An aspartate in a short loop between helices lay at the heart of the site that an antibody Fv was modelled to recognize on a YtxH domain-containing protein from Candidatus Magasanikbacteria.

Target: MGKFNKGVVLGGVLGAALVWLNTTTKGKEYRSKLVDHAAEVYERVKQEVQESGAMEKMNRNKYVALVKKTVDKYAIENDMAQNVKNMLVRLLSSQWTTFKKEIKK

Starting Fv: VH: EVQLQQSGPELVKPGASVKISCKASGYPFSSPLINWVKQSHGKSLEWIGDIDLDSGDTSYNQKFKARATLTVDKSSSTAYMELRSLTSEDSAVYYCVKAVEYSGGRNILRVWGTGTTVTVSS VL: DIVMTQSPASLAVSLGQRATISCRASKSLYDEGYNFLHWYQQKPGQPPKLLIYLASTLLSGVPVRFSGSGSGTDFTLNIHPVEEEDVATYYCQHSLELPVTFGSGTKLEIK

The two are predicted to dock like this:
Amino acid sequence: MGKFNKGVVLGGVLGAALVWLNTTTKGKEYRSKLVDHAAEVYERVKQEVQESGAMEKMNRNKYVALVKKTVDKYAIENDMAQNVKNMLVRLLSSQWTTFKKEIKK
Amino acid sequence: EVQLQQSGPELVKPGASVKISCKASGYPFSSPLINWVKQSHGKSLEWIGDIDLDSGDTSYNQKFKARATLTVDKSSSTAYMELRSLTSEDSAVYYCVKAVEYSGGRNILRVWGTGTTVTVSS
Amino acid sequence: DIVMTQSPASLAVSLGQRATISCRASKSLYDEGYNFLHWYQQKPGQPPKLLIYLASTLLSGVPVRFSGSGSGTDFTLNIHPVEEEDVATYYCQHSLELPVTFGSGTKLEIK
């Protein structure tokens, strides 16, 4: 429950019209890898908040700012295109409610 | 796993042109930003310019702008650098480099190609 | 253009000791909360490899004996402890604005 929900992220990304991502072998591989990157970034954001002790001061704006910074560094490490960075930021920014629940334990 | 394969060494005469290829093999998330860097004997590194493999948009170092042309072939994911009116000072190793955009067009040179040695004989 | 001044041009260090390489920019590289200064390692016959980006962030997989520090115009690369595999030329490079420029390099040797 408190972990990054790959199923919710996949539903959000694919809810509209990306049939290729659901119906081809390469599309499914692309989708799986994208979700794995999103999960890794989410865990880095969580670890940063836990290590800094900022859990009680965390709000949506600070969370989104940290997501953006974390994605920027992650993209450098992984040679990522800008459009992939933007997608990761959107996906992870939408996870504030889940993140908030996880860090308040 | 991202690789930049460059064309082989070139031996050319002064006044000639050379065209170097850089084939990007990679996964679907890889950056399209290809930079070109000259390394002269004596270790100097100089940025020549960059090109986006997707859009074809270019930027040039003013020092090279009159003699350098960057192009792409989207179907083969190959970038090209042509350098014209060669002199002995153009004898160098030329690298293509994938860059990742960090902030507002500020790029970090992340993955370097194999290098292409150009020798301009007198 | 921003001038990048590296020192020393060459450096000989005993195994296990500290190597310190300086890089000075003709203009502050600080903007938007970051220093746009990067460090590369180039071994003989190989292309350069990114070691450190944004002054102090180690690229994943780079040994922790490498560290970067500094802000504004003055930056330092430290290697401690120096190992045999660290024999290379090291370059600083800024990405604040175009054209990006490099330092002249520092050759590290084991004495």
């Amino acid at each position: 429950m408190g972990k990054f929900n790959k199923g919710v992220v996949l539903g959000g990304v694919l809810g509209a019209a990306l049939v290729w991502l659901n119906t081809t072998t390469k599309g499914k591989e692309y989708r799986s890898k994208l979700v794995d990157h999103a999960a890794e970034v989410y865990e880095r954001v969580k670890q940063e908040v836990q290590e800094s002790g900022a859990m009680e001061k965390m709000n949506r704006n600070k969370y989104v700012a940290l997501v953006k910074k974390t994605v920027d560094k992650y993209a450098i490490e992984n040679d990522m295109a800008q459009n992939v960075k933007n997608m990761l930021v959107r996906l992870l920014s939408s996870q504030w409610t889940t993140f908030k629940k996880e860090i308040k334990k | 796993e991202v690789q930049l394969q460059q064309s082989g060494p070139e031996l050319v005469k002064p006044g000639a042109s050379v065209k170097i290829s850089c084939k990007a093999s990679g996964y679907p998330f890889s950056s399209p930003l290809i930079n070109w860097v000259k390394q002269s004997h004596g270790k100097s590194l100089e940025w020549i310019g960059d090109i986006d493999l997707d859009s074809g948009d270019t930027s040039y170092n003013q020092k090279f702008k009159a003699r350098a042309t960057l192009t792409v072939d989207k179907s083969s994911s190959t970038a090209y650098m042509e350098l014209r009116s060669l002199t002995s000072e153009d004898s160098a190793v030329y690298y293509c480099v994938k860059a990742v955009e960090y902030s507002g067009g500020r790029n970090i040179l992340r993955v370097w190609g194999t290098g292409t040695t150009v020798t301009v004989s007198s | 253009d921003i001038v990048m001044t590296q020192s020393p041009a060459s450096l000989a260090v005993s195994l296990g000791q500290r190597a310190t390489i300086s890089c000075r920019a003709s203009k502050s590289l600080y903007d938007e909360g970051y220093n746009f200064l990067h460090w590369y390692q180039q071994k003989p016959g190989q292309p350069p490899k990114l070691l450190i980006y944004l002054a102090s962030t180690l690229l994943s997989g780079v040994p922790v004996r490498f560290s970067g520090s500094g802000s504004g115009t003055d930056f330092t690369l430290n290697i401690h402890p120096v190992e045999e595999e660290d024999v290379a030329t090291y370059y600083c490079q800024h990405s604040l604005e175009l054209p990006v420029t490099f330092g002249s390099g520092t050759k590290l040797e084991i004495k």

All structures and binding changes came from computer prediction, with no laboratory measurement. Numbering is sequential along each chain. Antibody residues are marked heavy or light, and unmarked residues belong to the target.

Heavy CDR-H1 and CDR-H3 converged on that aspartate, Asp79, while CDR-H3 and the light chain met the adjoining helix around Ile76. Each mutant was built from, and compared with, the working design, meaning the best so far.

The first mutant combined heavy Tyr27→Asn, Phe29→Tyr and Arg110→Met and was predicted to be strongly deleterious. Heavy Tyr27 had hydrogen-bonded to the backbone of Asn78, and heavy Arg110 to that of Ile76 and Glu77. Heavy Phe29 had nestled among Tyr30, Lys33, Leu34, His37 and Val84. Methionine cannot replace arginine's hydrogen bonds, but with three swaps and no reliable model of the complex, the cause stayed open.

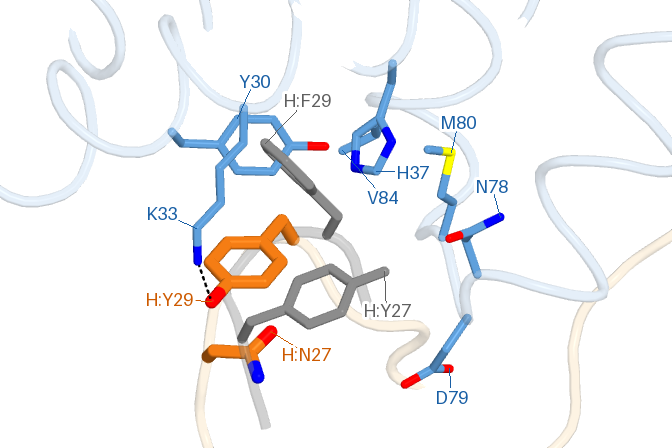
Heavy Phe29→Tyr and Tyr27→Asn near Tyr30, His37 and Asn78, with old side chains gray, new ones orange and target residues blue. Each close-up shows one of several predicted models, with close polar atoms joined by dashes; the discussion ignores those that don't recur across predictions.

Heavy Ile108→Pro, alone in CDR-H3, was also predicted to be strongly deleterious. The isoleucine had rested against Ile76, and the mutant could not be placed with confidence. Proline may have removed that hydrophobic contact, distorted the loop, or both.

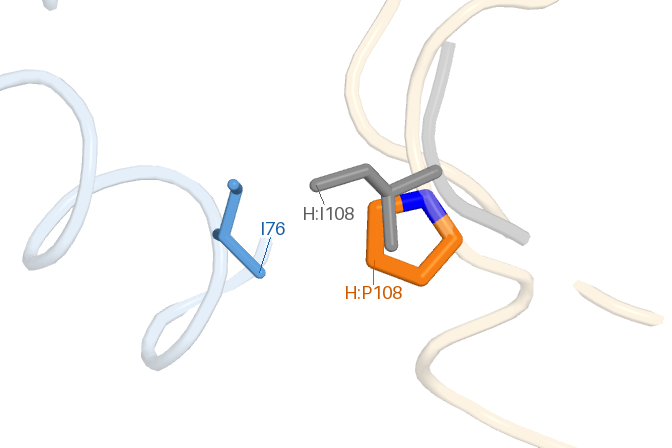
Heavy Ile108→Pro beside Ile76.

Pairing heavy Ser30→Glu with light Tyr53→Glu gave a severely deleterious prediction. The serine had hydrogen-bonded to Asp79, and the framework tyrosine had lain against Lys73 and Ile76. No dependable arrangement emerged, although repulsion from Asp79 and Glu77 was a plausible cost of the new acids.

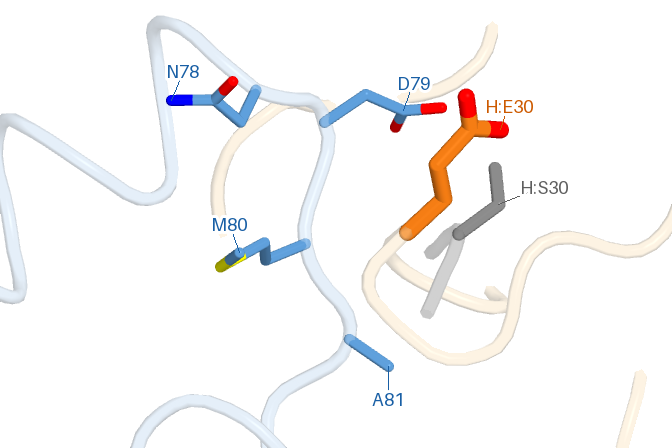
Heavy Ser30→Glu, overlaid on the working design's pose, with Asn78 through Ala81.

Light Tyr53→Asp by itself was predicted to be highly deleterious. Its binding mode was uncertain, but a short carboxylate probably could not cover Ile76 and the hydrocarbon stem of Lys73 as the ring had.

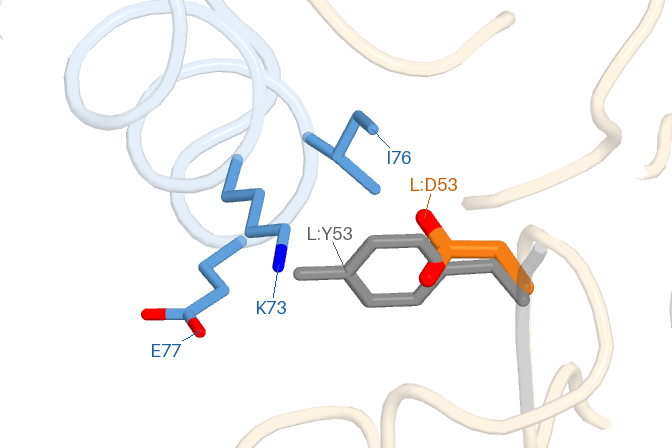
Light Tyr53→Asp, overlaid on the working design's pose, with Lys73, Ile76 and Glu77.

A mutant carrying heavy Ser31→Arg, Val100→Ile and Tyr102→Lys was predicted to be deleterious. The arginine lost the serine's backbone hydrogen bond with Asp79 and only grazed Ala81. The isoleucine kept the valine's contacts with Ile76 and Asp79 but not Ala75. The lysine gave up the tyrosine's packing against Asp72 and Ile76 and sat near Lys85, which likely repelled it. Elsewhere, heavy Tyr27, Pro32 and Glu101 lost contacts while heavy Phe29 and Ser30 gained some, showing how swaps can disturb their neighbours.

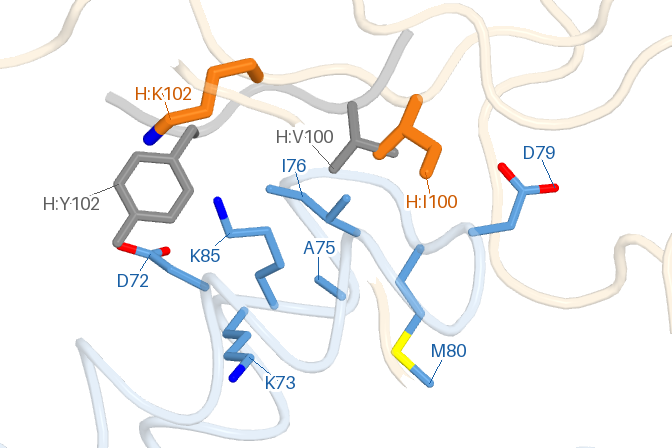
Heavy Val100→Ile and Tyr102→Lys among Asp72, Ile76, Asp79 and Lys85.

For heavy Pro28→Val, Phe29→Lys and Ile108→Val, the prediction was strongly deleterious. The original residues had made nonpolar contacts with Tyr30, the pocket around Leu34, and Ile76, respectively. Putting a lysine beside Lys33 may have been costly, but no trustworthy complex was available to check this.

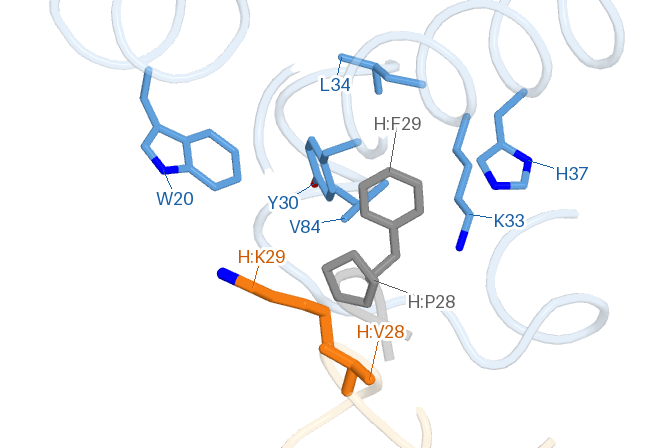
Heavy Phe29→Lys and Pro28→Val with Tyr30, Lys33, Leu34 and Val84.

Light Tyr53→Arg was predicted to be severely deleterious, and it left the Fv's position unresolved. Since both charges had now fared badly here, loss of aromatic packing against Lys73 and Ile76 seemed a better explanation than the sign of the charge.

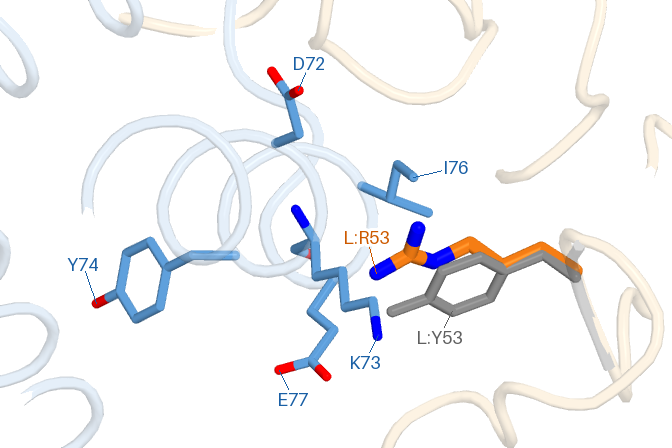
Light Tyr53→Arg, superimposed on the working design's pose, near Lys73, Ile76 and Glu77.

Together, heavy Phe29→Val and Arg110→Asn were predicted to be highly deleterious. No credible pose resulted. Although valine is hydrophobic and asparagine can hydrogen-bond, they may have been too short to fill the pocket and reach the backbone of Ile76 and Glu77, respectively.

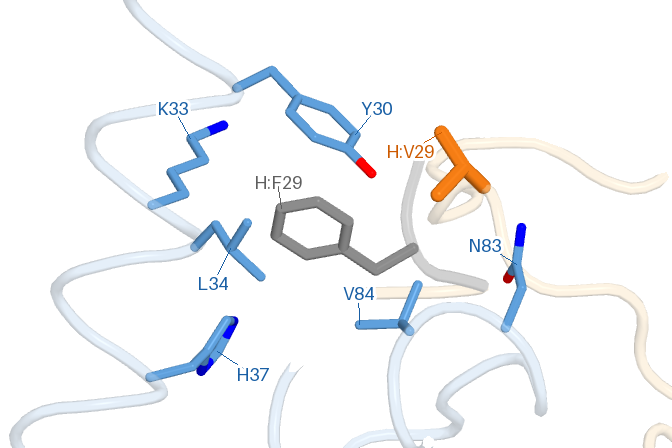
Heavy Phe29→Val, superimposed on the working design's pose, among Tyr30, Leu34, His37 and Val84.

Heavy Phe29→Asp and Ser31→Ile, joined by light Ser60→Lys, drew a deleterious prediction. The heavy serine had engaged Asp79, whereas the light serine had only brushed Glu77. An acid would presumably suit the phenylalanine's largely nonpolar pocket poorly, though the new contacts were too uncertain to read.

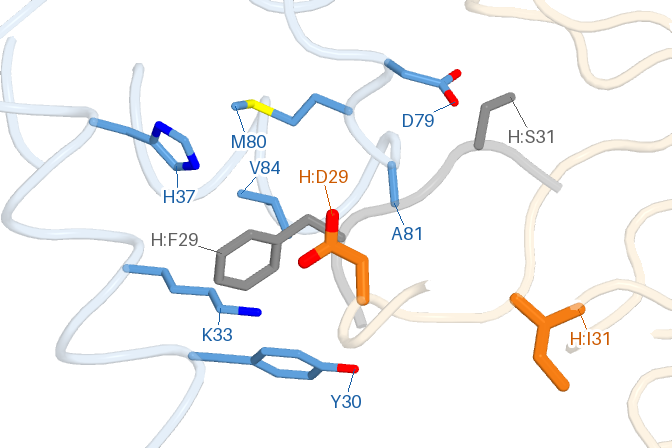
Heavy Phe29→Asp and Ser31→Ile near Tyr30, His37, Asp79 and Ala81.

The combination of heavy Ser30→Asn and light Tyr53→Met was predicted to be strongly deleterious. It kept a polar group for Asp79 and a hydrophobic one for Ile76, yet yielded no reliable complex. Shape therefore seemed to matter at one or both positions.

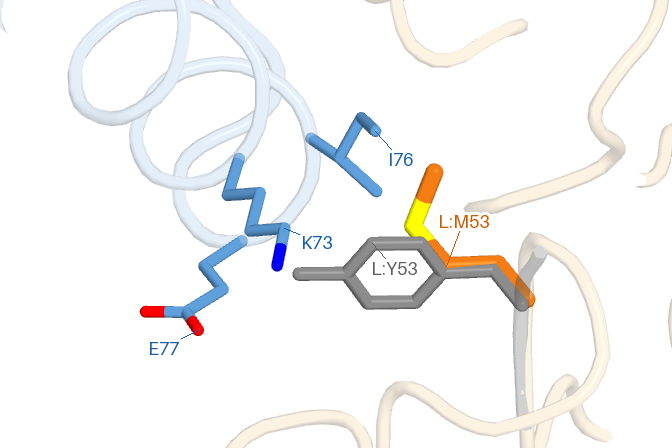
Light Tyr53→Met, overlaid on the working design's pose, beside Lys73, Ile76 and Glu77.

With heavy Ser31→Arg, heavy Glu101→Asp and light Tyr53→Asp, the predicted effect was severely deleterious. The heavy residues had formed backbone hydrogen bonds with Asp79 and Lys85, whose fate could not be modelled confidently. The light swap had been damaging alone and may have sufficed here. The starting Fv remained the working design.

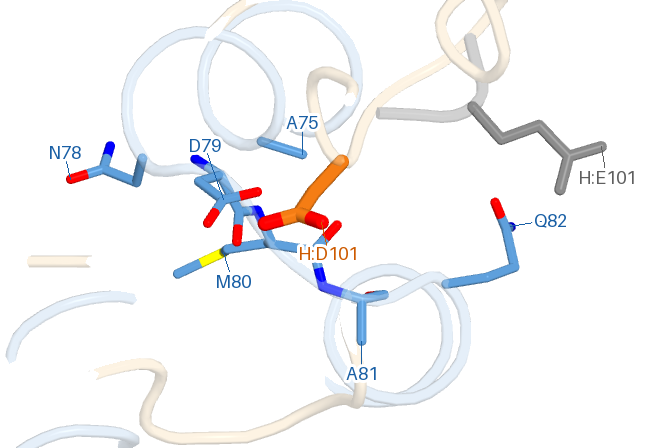
Heavy Glu101→Asp, overlaid on the working design's pose, near Ala75, Asp79 and Gln82.

Heavy Ser55→Thr with light Leu59→Phe was predicted to be beneficial, and both swaps entered the working design. Heavy position 55, in CDR-H2, made no consistent target contact before or after. In CDR-L2, the leucine had leaned on Glu77, while the phenylalanine only skimmed Ile76 and Glu77. However, Asp79 gained a hydrogen bond from the heavy Ser31 backbone and packing from heavy Arg110, so the benefit may have been indirect.

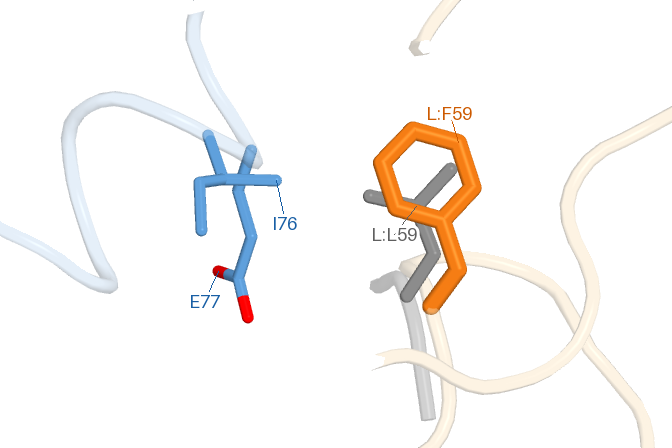
Light Leu59→Phe beside Ile76 and Glu77.

Heavy Leu53→Arg was likewise predicted to be beneficial and was kept. Neither residue at this CDR-H2 position touched the target steadily, and light Tyr34 lost its packing against Lys69. The contacts did not explain the gain.

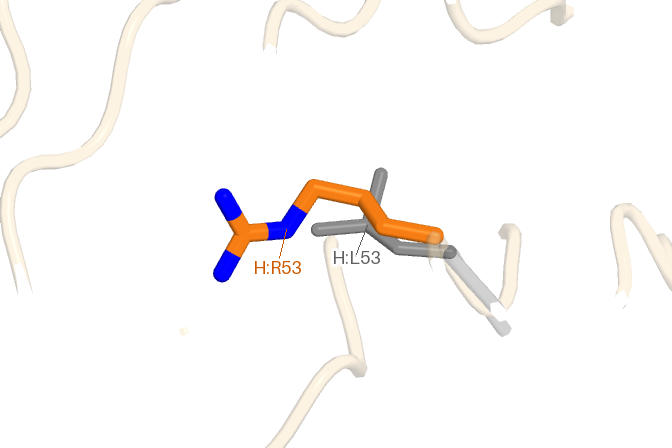
Heavy Leu53→Arg, with no target residue near enough to draw.

For heavy Glu101→Leu and Ser103→Gly with light Tyr34→Asp, the prediction was beneficial, and all three were carried forward. The leucine preserved the backbone hydrogen bond to Lys85. Where the serine had lacked a lasting contact, the glycine backbone bonded to Asp72, perhaps helped by added flexibility. In CDR-L1, the aspartate turned a glancing contact with Lys69 into a salt bridge, and light Tyr53 also settled against Glu77. Charge pairing was a plausible contributor, but no swap was tested alone.

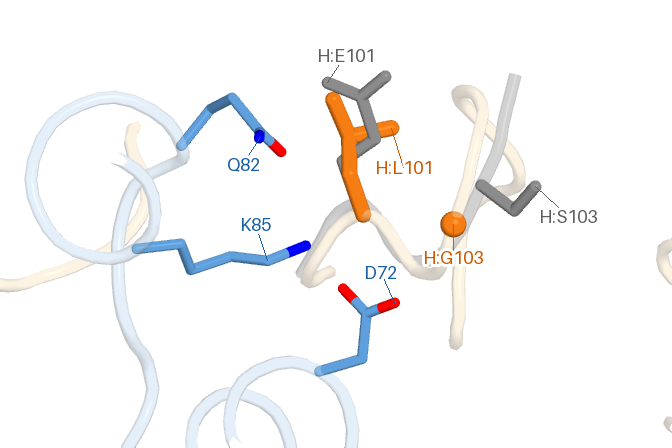
Heavy Glu101→Leu and Ser103→Gly with Asp72, Gln82 and Lys85.

Heavy Gly105→Ser plus light Tyr30→Ser was predicted to be neutral and was not retained. Neither position engaged the target consistently in either form, which fitted the outcome.

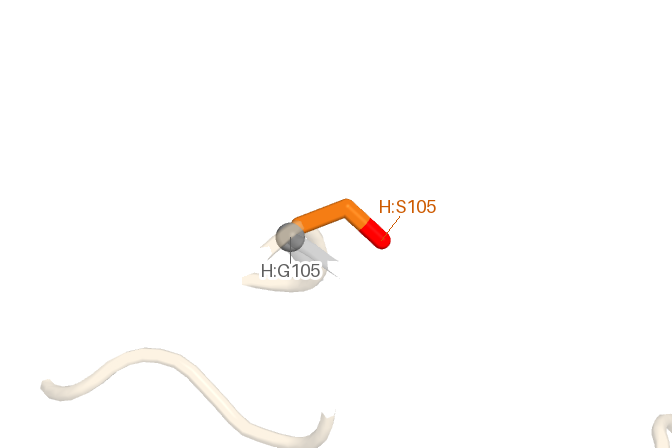
Heavy Gly105→Ser, with no target residue within drawing range.

The best design thus carried heavy Leu53→Arg, Ser55→Thr, Glu101→Leu and Ser103→Gly, with light Tyr34→Asp and Leu59→Phe. Its predicted binding was far better than that of the starting Fv, and its interface was modelled with moderate confidence.

Final Fv: VH: EVQLQQSGPELVKPGASVKISCKASGYPFSSPLINWVKQSHGKSLEWIGDIDRDTGDTSYNQKFKARATLTVDKSSSTAYMELRSLTSEDSAVYYCVKAVLYGGGRNILRVWGTGTTVTVSS VL: DIVMTQSPASLAVSLGQRATISCRASKSLYDEGDNFLHWYQQKPGQPPKLLIYLASTLFSGVPVRFSGSGSGTDFTLNIHPVEEEDVATYYCQHSLELPVTFGSGTKLEIK

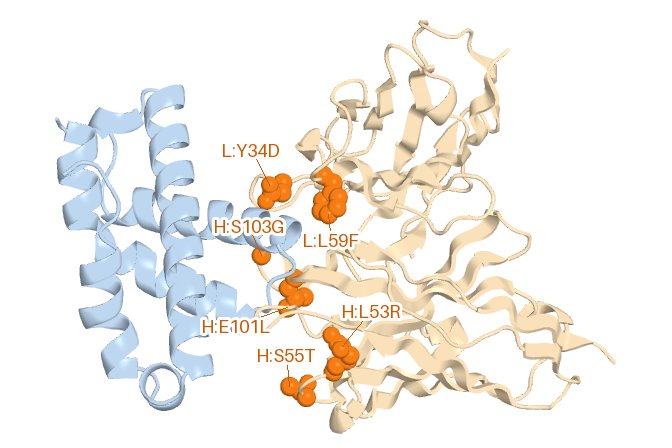
The final complex, with the target pale blue, the Fv pale orange and the swapped side chains as orange spheres.

Overall, the predictions favored preserving the core of the interface. That meant an aromatic ring at heavy 29 for the pocket around Leu34 and Val84, and hydrophobic cover for Ile76 from heavy Val100, Tyr102 and Ile108 and light Tyr53. Asp79 was served by small hydrogen-bonding serines at heavy 30 and 31 and a salt bridge from heavy Lys98, while heavy Tyr27 and Arg110 held the nearby target backbone. Predicted gains came with changes around this core, mostly made in groups, including an acid facing Lys69, a glycine near Asp72 and a phenylalanine that ultimately packed against Ile76 and Glu77. The predictions disfavored charge at light 53 and proline at heavy 108. They also disfavored every mutant that replaced heavy Phe29, Ser30, Ser31 or Arg110, although those residues were only changed alongside others.